# Reshaping a minibinder against a Streptomyces DSBA oxidoreductase

The target is a DSBA oxidoreductase from Streptomyces purpureus, a member of a family known for thiol–disulfide chemistry.

Target sequence: MSDSTPDSTAAPVVLDVWCELQCSDCHSALTDIHALRERYGDRLEVRLRHFPLEKHKHAFAAAQAAEEAAEQGQGWAYAEAVLARTEELTARGEPVLVEVARELGLDAEEFDTALIDGRHILIVDADQAEGKAIGVTGTPTYVIGGERLDGGRSQEGLRERIEAIADRLLAQG

The site is mostly helical, with a short loop, and mixes acidic and hydrophobic side chains. The binder is a 75-residue minibinder that faces it with helices 2 and 4.

Starting binder: DEEFKKQFTFLPRSMFERYFKALLNMAENFGVDEEDILSKFKGAKSEEDFKERFKKVGEEAYREYKERRARRRRQ

Structure prediction before any mutation:
Amino acid sequence: MSDSTPDSTAAPVVLDVWCELQCSDCHSALTDIHALRERYGDRLEVRLRHFPLEKHKHAFAAAQAAEEAAEQGQGWAYAEAVLARTEELTARGEPVLVEVARELGLDAEEFDTALIDGRHILIVDADQAEGKAIGVTGTPTYVIGGERLDGGRSQEGLRERIEAIADRLLAQG
Amino acid sequence: DEEFKKQFTFLPRSMFERYFKALLNMAENFGVDEEDILSKFKGAKSEEDFKERFKKVGEEAYREYKERRARRRRQ
């Protein structure tokens, strides 16, 4: 079998990003996330892991909203749109979450119900519990290849470190 | 209501309040009897037990809601 086939069938390297949607540092992290996706394409899977900070009043609701958007096929588009409006979310709360859903054309009735009926509560709680168990204390925090990297607003060389780990994992197979 | 809340002092307060509010909204929005839903939690002894019951109750209520919504859309 030629070399081209193994690359297309290999499992992607996973980058977990522990994040919450009221966090401006998570918004700043999107530049690096987009660059990583551009560089690796399908060889890298970037997963949003919920870590709503207690001090951020609307972070839990935003996490539930992102899970409903993901159920409707637009999870990252939703998360990025909310992150672009963190000051509005802080000031206005749930109306911002609903506005973003409408702008993306989500099923509004299903979305509004999902915000309050608890269907996503366990997923958000499980992510937060796992984050605490592995030592996450702030957002964003990256995990790749078993290495935890604190990705606060700006950590010099962070994307390069993620790339080095990803390249190593992809070379190993 | 107050009698129900007394059974769950072993849970963190903010967790209990979030889950309890969700159960009330679930009953209202899905048309399920509130006392029937809450009775499923009688005897829960740990956070893990409570969450497992919440999962089961939620999955059942949500399935029934989706069936009703599907029938409504066919009409």

On the target, Glu109, Glu110 and Asp117 form an acidic stretch, while Phe60, Ile116, Ile121 and Leu122 offer nonpolar surface near Asp125. Residues numbered above 75 always belong to the target, and every swap is in the binder.

Each step modifies the incumbent, the best design so far, and is compared with it. Every structure, gain, loss and tie described here is a computational estimate, with no measurement behind it.

## Step 1: Glycine in place of Asn29, leucine in place of Phe54

The pair gives a large predicted loss, and the model cannot place the binder reliably. In the incumbent, Asn29 on helix 2 grazes Thr113 and Ile116, while Phe54 on helix 4 lies against Gly118, Ile121 and Leu122. Glycine can loosen a helix and leucine offers less surface than a ring, so either could be responsible.

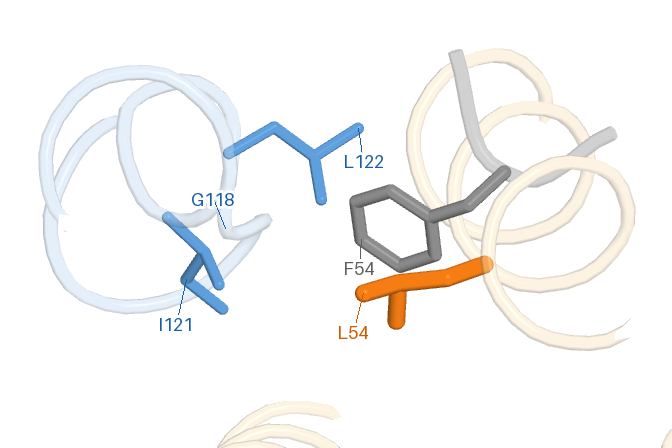
Leucine in place of Phe54 near Gly118, Ile121 and Leu122, with the old side chain gray, the new one orange and target residues blue. Each close-up shows one of several predicted models, with close polar atoms joined by dashes; a bond that most other predictions lack is treated as absent in the text.

## Step 2: Methionine in place of Ala22

Predicted affinity falls sharply. Ala22, on helix 2, sits lightly against Ile116, Asp117, Gly118 and Ile121. Methionine packs against Ile116 and Gly118, and binder residues 26, 29 and 30 gain contacts, but binder Tyr65 loses its hydrogen bond to Glu110. The extra bulk may change how the helix seats.

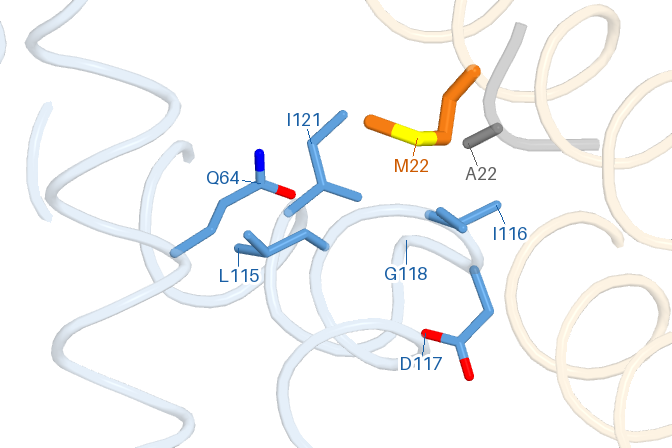
Methionine in place of Ala22, near Ile116, Asp117, Gly118 and Ile121.

## Step 3: Lysine in place of Glu34

This swap is predicted to be neutral, and the incumbent stays. Neither side chain makes steady contact from this position on helix 3, which probably explains why a charge reversal matters so little. Elsewhere in the binder, Tyr65 picks up Thr113 and Arg69 gives up its salt bridge to Glu109.

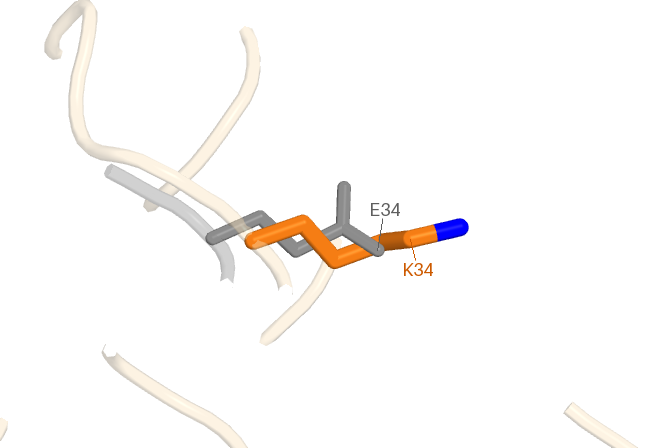
Lysine in place of Glu34, with no target residue near enough to draw.

## Step 4: Threonine in place of Lys66, histidine in place of Arg69

Together these are predicted to be severely damaging, leaving no dependable pose. Both sit on helix 4. Lys66 has no steady partner in this incumbent, but Arg69 forms salt bridges with Asp107, Glu109 and Glu110. Histidine, shorter and mostly uncharged, is the likelier culprit, though the pairing leaves that open.

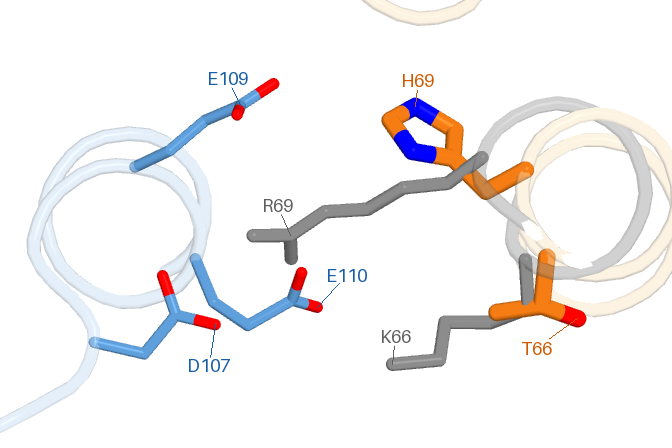
Threonine in place of Lys66 and histidine in place of Arg69, overlaid on the earlier pose near Asp107, Glu109 and Glu110.

## Step 5: Glutamine in place of Lys55

The swap is predicted to be tolerated, without displacing the incumbent. Both side chains pack against Leu122 from helix 4, suggesting that the aliphatic stem does the work and the charge is dispensable.

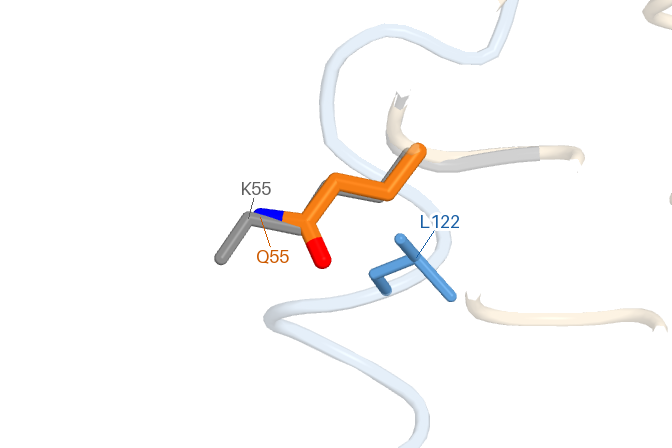
Glutamine in place of Lys55, beside Leu122.

## Step 6: Tryptophan in place of Lys51

By the model, this variant is far less likely to bind. Lys51 also rests on Leu122 from helix 4, and with tryptophan no credible complex emerges. A rigid indole may not fit where a flexible chain does.

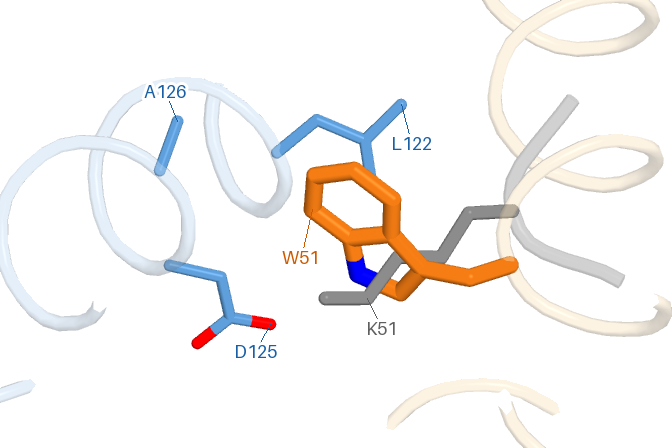
Tryptophan in place of Lys51, near Leu122, Asp125 and Ala126.

## Step 7: Lysine in place of Met26, leucine in place of Tyr65

Predicted affinity rises, and both swaps enter the new incumbent. On helix 2, Met26 only brushes Asp117, whereas lysine packs against it and hydrogen-bonds to its backbone, bringing positive charge to an acidic surface. On helix 4, leucine gives up the tyrosine's hydrogen bond to Glu110 and lightly touches Thr113 and Arg119.

Binder Arg69 gains a hydrogen bond to Thr113, loses Asp107 and lies close to the like charge of Arg119, while binder Tyr62 loses its hydrogen bond to Arg119. The credit cannot be divided between the swaps.

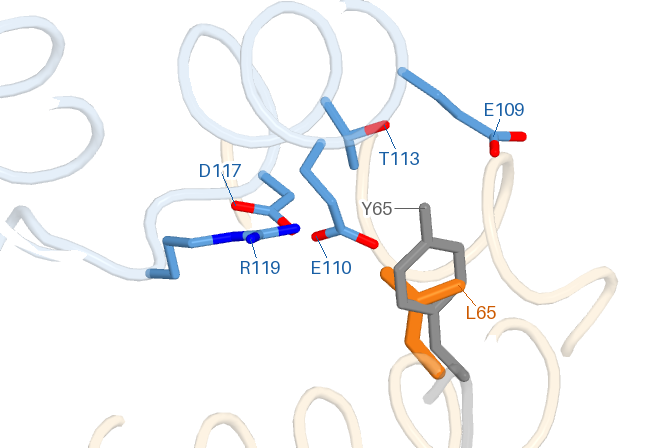
Leucine in place of Tyr65, near Glu110, Thr113 and Arg119.

## Step 8: Glutamate in place of Lys26, glutamine in place of Arg69

The result is a large predicted loss. Glutamate drops the backbone hydrogen bond and scarcely reaches Asp117. Glutamine merely grazes Glu110, where arginine pairs with both Glu109 and Glu110 and bonds to Thr113. Each swap removes positive charge facing an acidic surface, so both plausibly contribute.

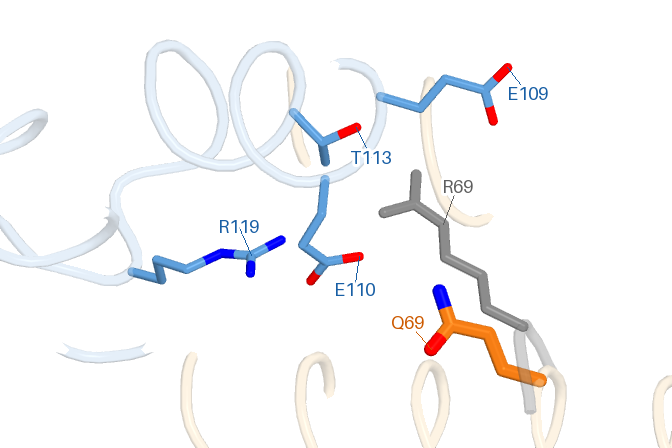
Glutamine in place of Arg69, near Glu109, Glu110, Thr113 and Arg119.

## Step 9: Tryptophan in place of Phe54, glutamine in place of Arg69

This combination is predicted to be strongly deleterious. Tryptophan keeps Ile121 and Leu122 and adds Gly118, and binder Arg18 gains a salt bridge to Asp125. Glutamine, however, offers only a hydrogen bond to Glu109. The lost arginine salt bridges are a plausible cause, but tryptophan's own effect is not isolated.

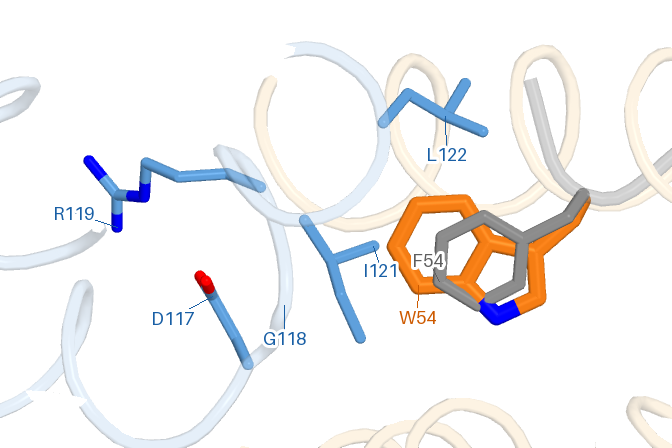
Tryptophan in place of Phe54, near Gly118, Ile121 and Leu122.

## Step 10: Phenylalanine in place of Leu65

Predicted affinity drops steeply. The ring packs against Thr113, which leucine only skims, and binder Arg69 loses its hydrogen bond to that threonine. An aromatic here may crowd the arginine. Yet Arg69 also regains Asp107 and moves away from Arg119, and binder Tyr62 bonds to Glu110, so the contacts explain the result poorly.

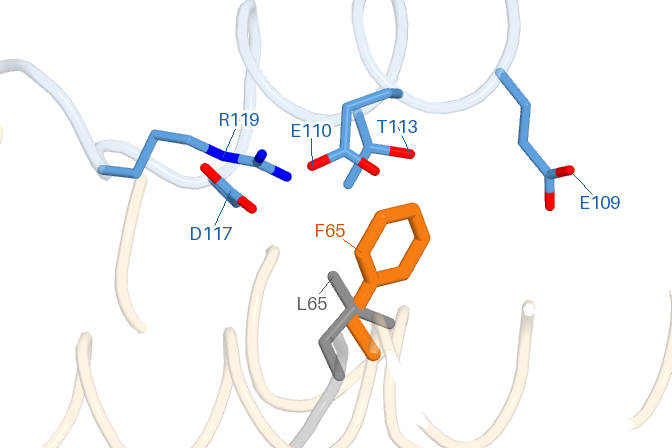
Phenylalanine in place of Leu65, near Glu110, Thr113 and Arg119.

## Step 11: Tyrosine in place of Lys66

A large predicted loss follows. In this incumbent Lys66 forms a salt bridge with Glu110, while tyrosine finds no steady partner. Binder Arg69 no longer sits near Arg119, but the missing positive charge apparently matters more.

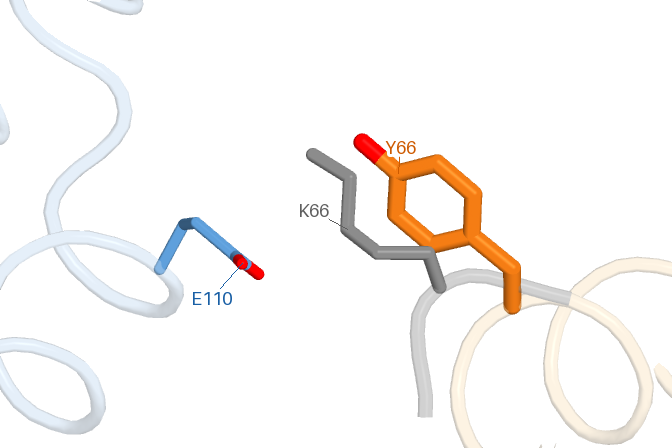
Tyrosine in place of Lys66, near Glu110.

## Step 12: Asparagine in place of Phe54

The swap is predicted to be highly damaging, and the binder has no trustworthy placement. A small polar amide probably cannot replace the ring's hydrophobic cover over Ile121 and Leu122. With nothing else changed, the effect belongs to this position.

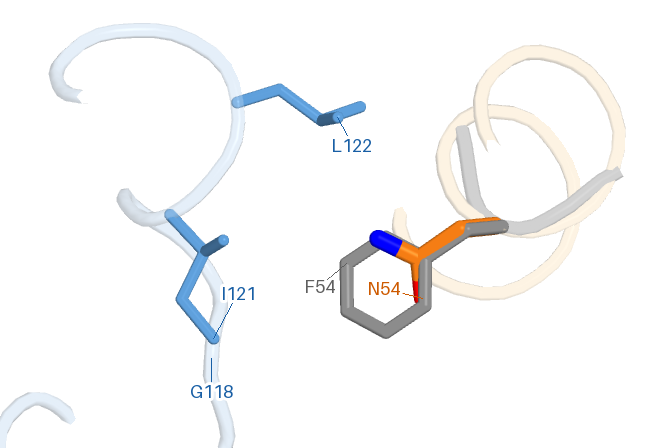
Asparagine in place of Phe54, overlaid on the earlier pose near Gly118, Ile121 and Leu122.

## Step 13: Threonine in place of Lys51

The model makes this variant much less likely to bind. Threonine still packs against Leu122, but binder Phe54 loses Ile121. Since tryptophan also fares badly, the position may need lysine's slender reach or its charge near Asp125.

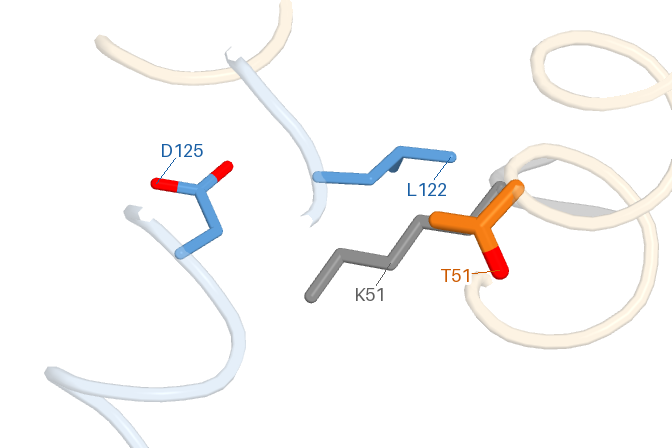
Threonine in place of Lys51, near Leu122 and Asp125.

## Step 14: Glutamine in place of Arg18, phenylalanine in place of Asn25

Predicted affinity falls heavily, and the docking becomes uncertain. Both positions are on helix 2. Arg18 packs against target Phe60 and Ile121, while Asn25 rests on Ile116 and hydrogen-bonds to its backbone. Phenylalanine cannot make that bond and glutamine offers less nonpolar surface, so either may be at fault.

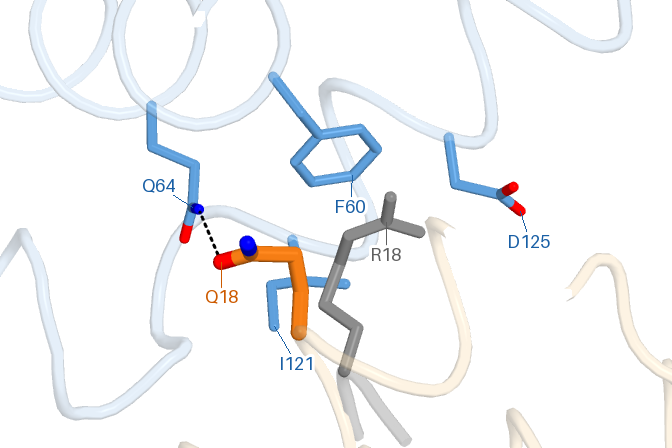
Glutamine in place of Arg18, near target Phe60, Gln64, Ile121 and Asp125.

## Step 15: Glutamine in place of Asn29, serine in place of Phe54

These are predicted to be very deleterious, with no convincing pose. Asn29 makes only glancing contact with Thr113, Ile116 and Asp117. Serine removes the ring from Ile121 and Leu122, which, judging by step 12, could be enough on its own.

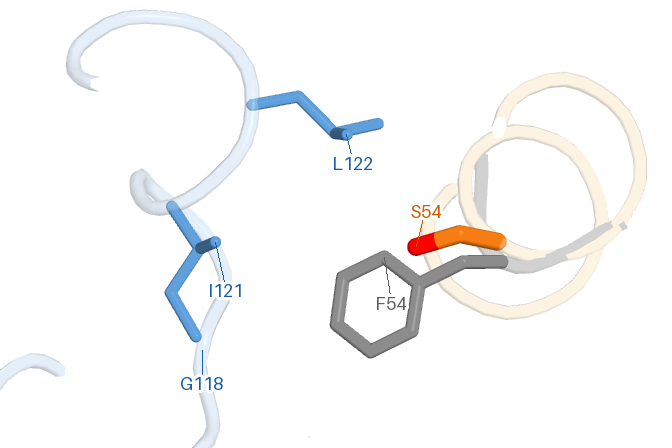
Serine in place of Phe54, overlaid on the earlier pose near Gly118, Ile121 and Leu122.

## Step 16: Isoleucine in place of Arg18

The swap brings a predicted gain and is carried forward in the new incumbent. Isoleucine packs against target Phe60 and Ile121 just as arginine does, and likely suits these nonpolar partners better because it brings no charge.

Nearby, binder Met15 now packs against target Phe60 and Asp125, and binder Asn29 against Ile116. Binder Tyr19 stops packing on Asp125 but keeps its hydrogen bond, and binder Arg69 is clear of Arg119.

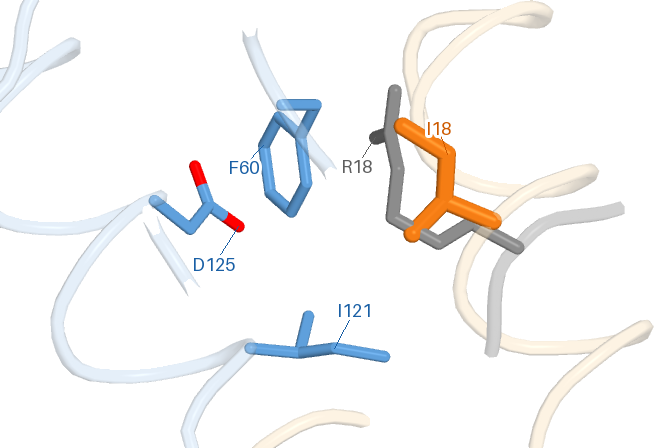
Isoleucine in place of Arg18, near target Phe60, Ile121 and Asp125.

## Step 17: Isoleucine in place of Ala22

Here the predicted loss is large, and the model settles on no reliable complex. Alanine lies just against the target around Gly118. Taken with the methionine result, this suggests there is little room for a larger side chain.

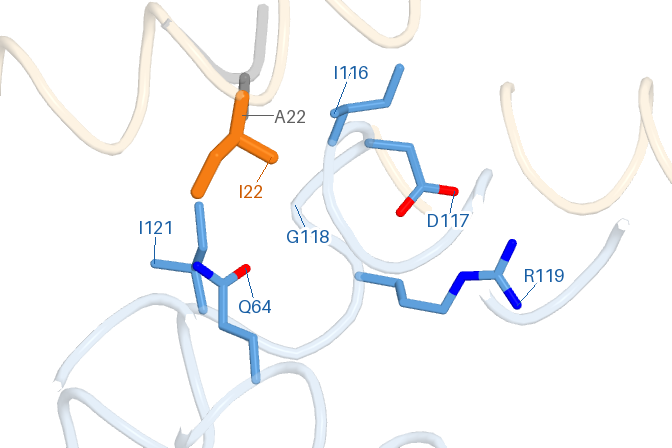
Isoleucine in place of Ala22, overlaid on the earlier pose near Ile116, Asp117, Gly118 and Ile121.

## Step 18: Phenylalanine in place of Arg72

Predicted affinity falls a long way. Arg72, near the end of helix 4, forms a salt bridge with Glu109, whereas phenylalanine holds no steady contact. The pose shifts and binder Phe30 loses Thr113 and Ile116, so the bridge may help orient the whole binder.

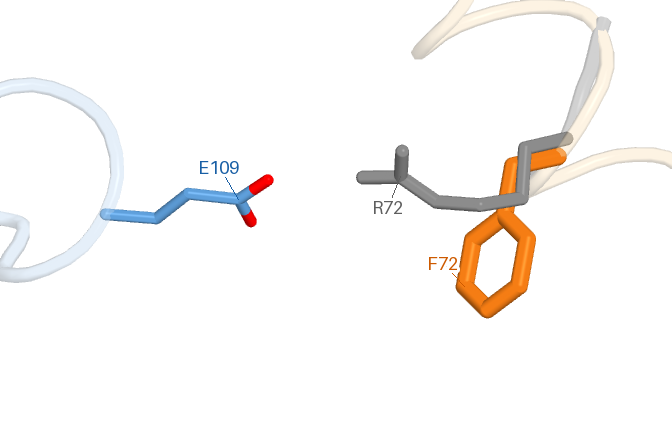
Phenylalanine in place of Arg72, near Glu109.

## The final design

The best design is the incumbent from step 16, with isoleucine in place of Arg18, lysine in place of Met26 and leucine in place of Tyr65. It shows a large predicted gain over the start, and its interface is modelled with confidence.

Final binder: DEEFKKQFTFLPRSMFEIYFKALLNKAENFGVDEEDILSKFKGAKSEEDFKERFKKVGEEAYRELKERRARRRRQ

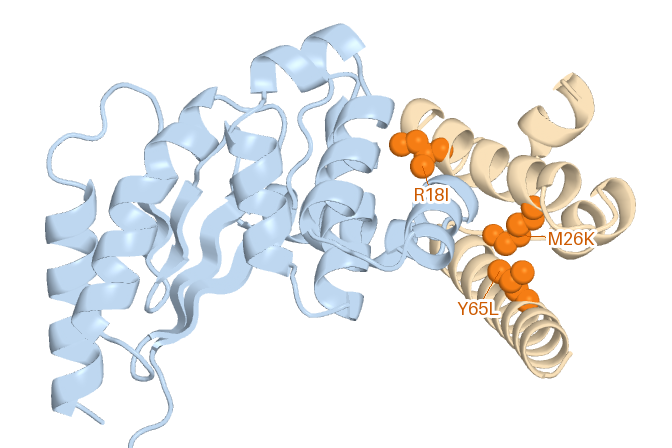
The final complex, with the target pale blue, the binder pale orange and the side chains that differ from the start as orange spheres.

## What this target wants

The predictions favor hydrophobic cover for target Phe60, Ile121 and Leu122. The binder supplies it with Ile18 and Phe54, supported by Met15 and by Tyr19, which also hydrogen-bonds to Asp125. Lys51 rests on Leu122 and, in the final model, pairs with Asp125, while position 55 accepts lysine or glutamine.

Along the middle of the site, they favor a small residue at binder position 22 and leucine over phenylalanine at 65. Binder Asn25 and Lys26 donate hydrogen bonds to the backbone of Ile116 and Asp117, though neither is tested alone.

Opposite Glu109 and Glu110, they favor long, positive side chains: Arg72, Lys66 (although its salt bridge is absent from the final model) and probably Arg69, which is only changed alongside other swaps.

The changes to avoid, by these predictions, are bulk at 22, a small polar residue at 54, tryptophan or threonine at 51, and loss of positive charge facing the glutamates.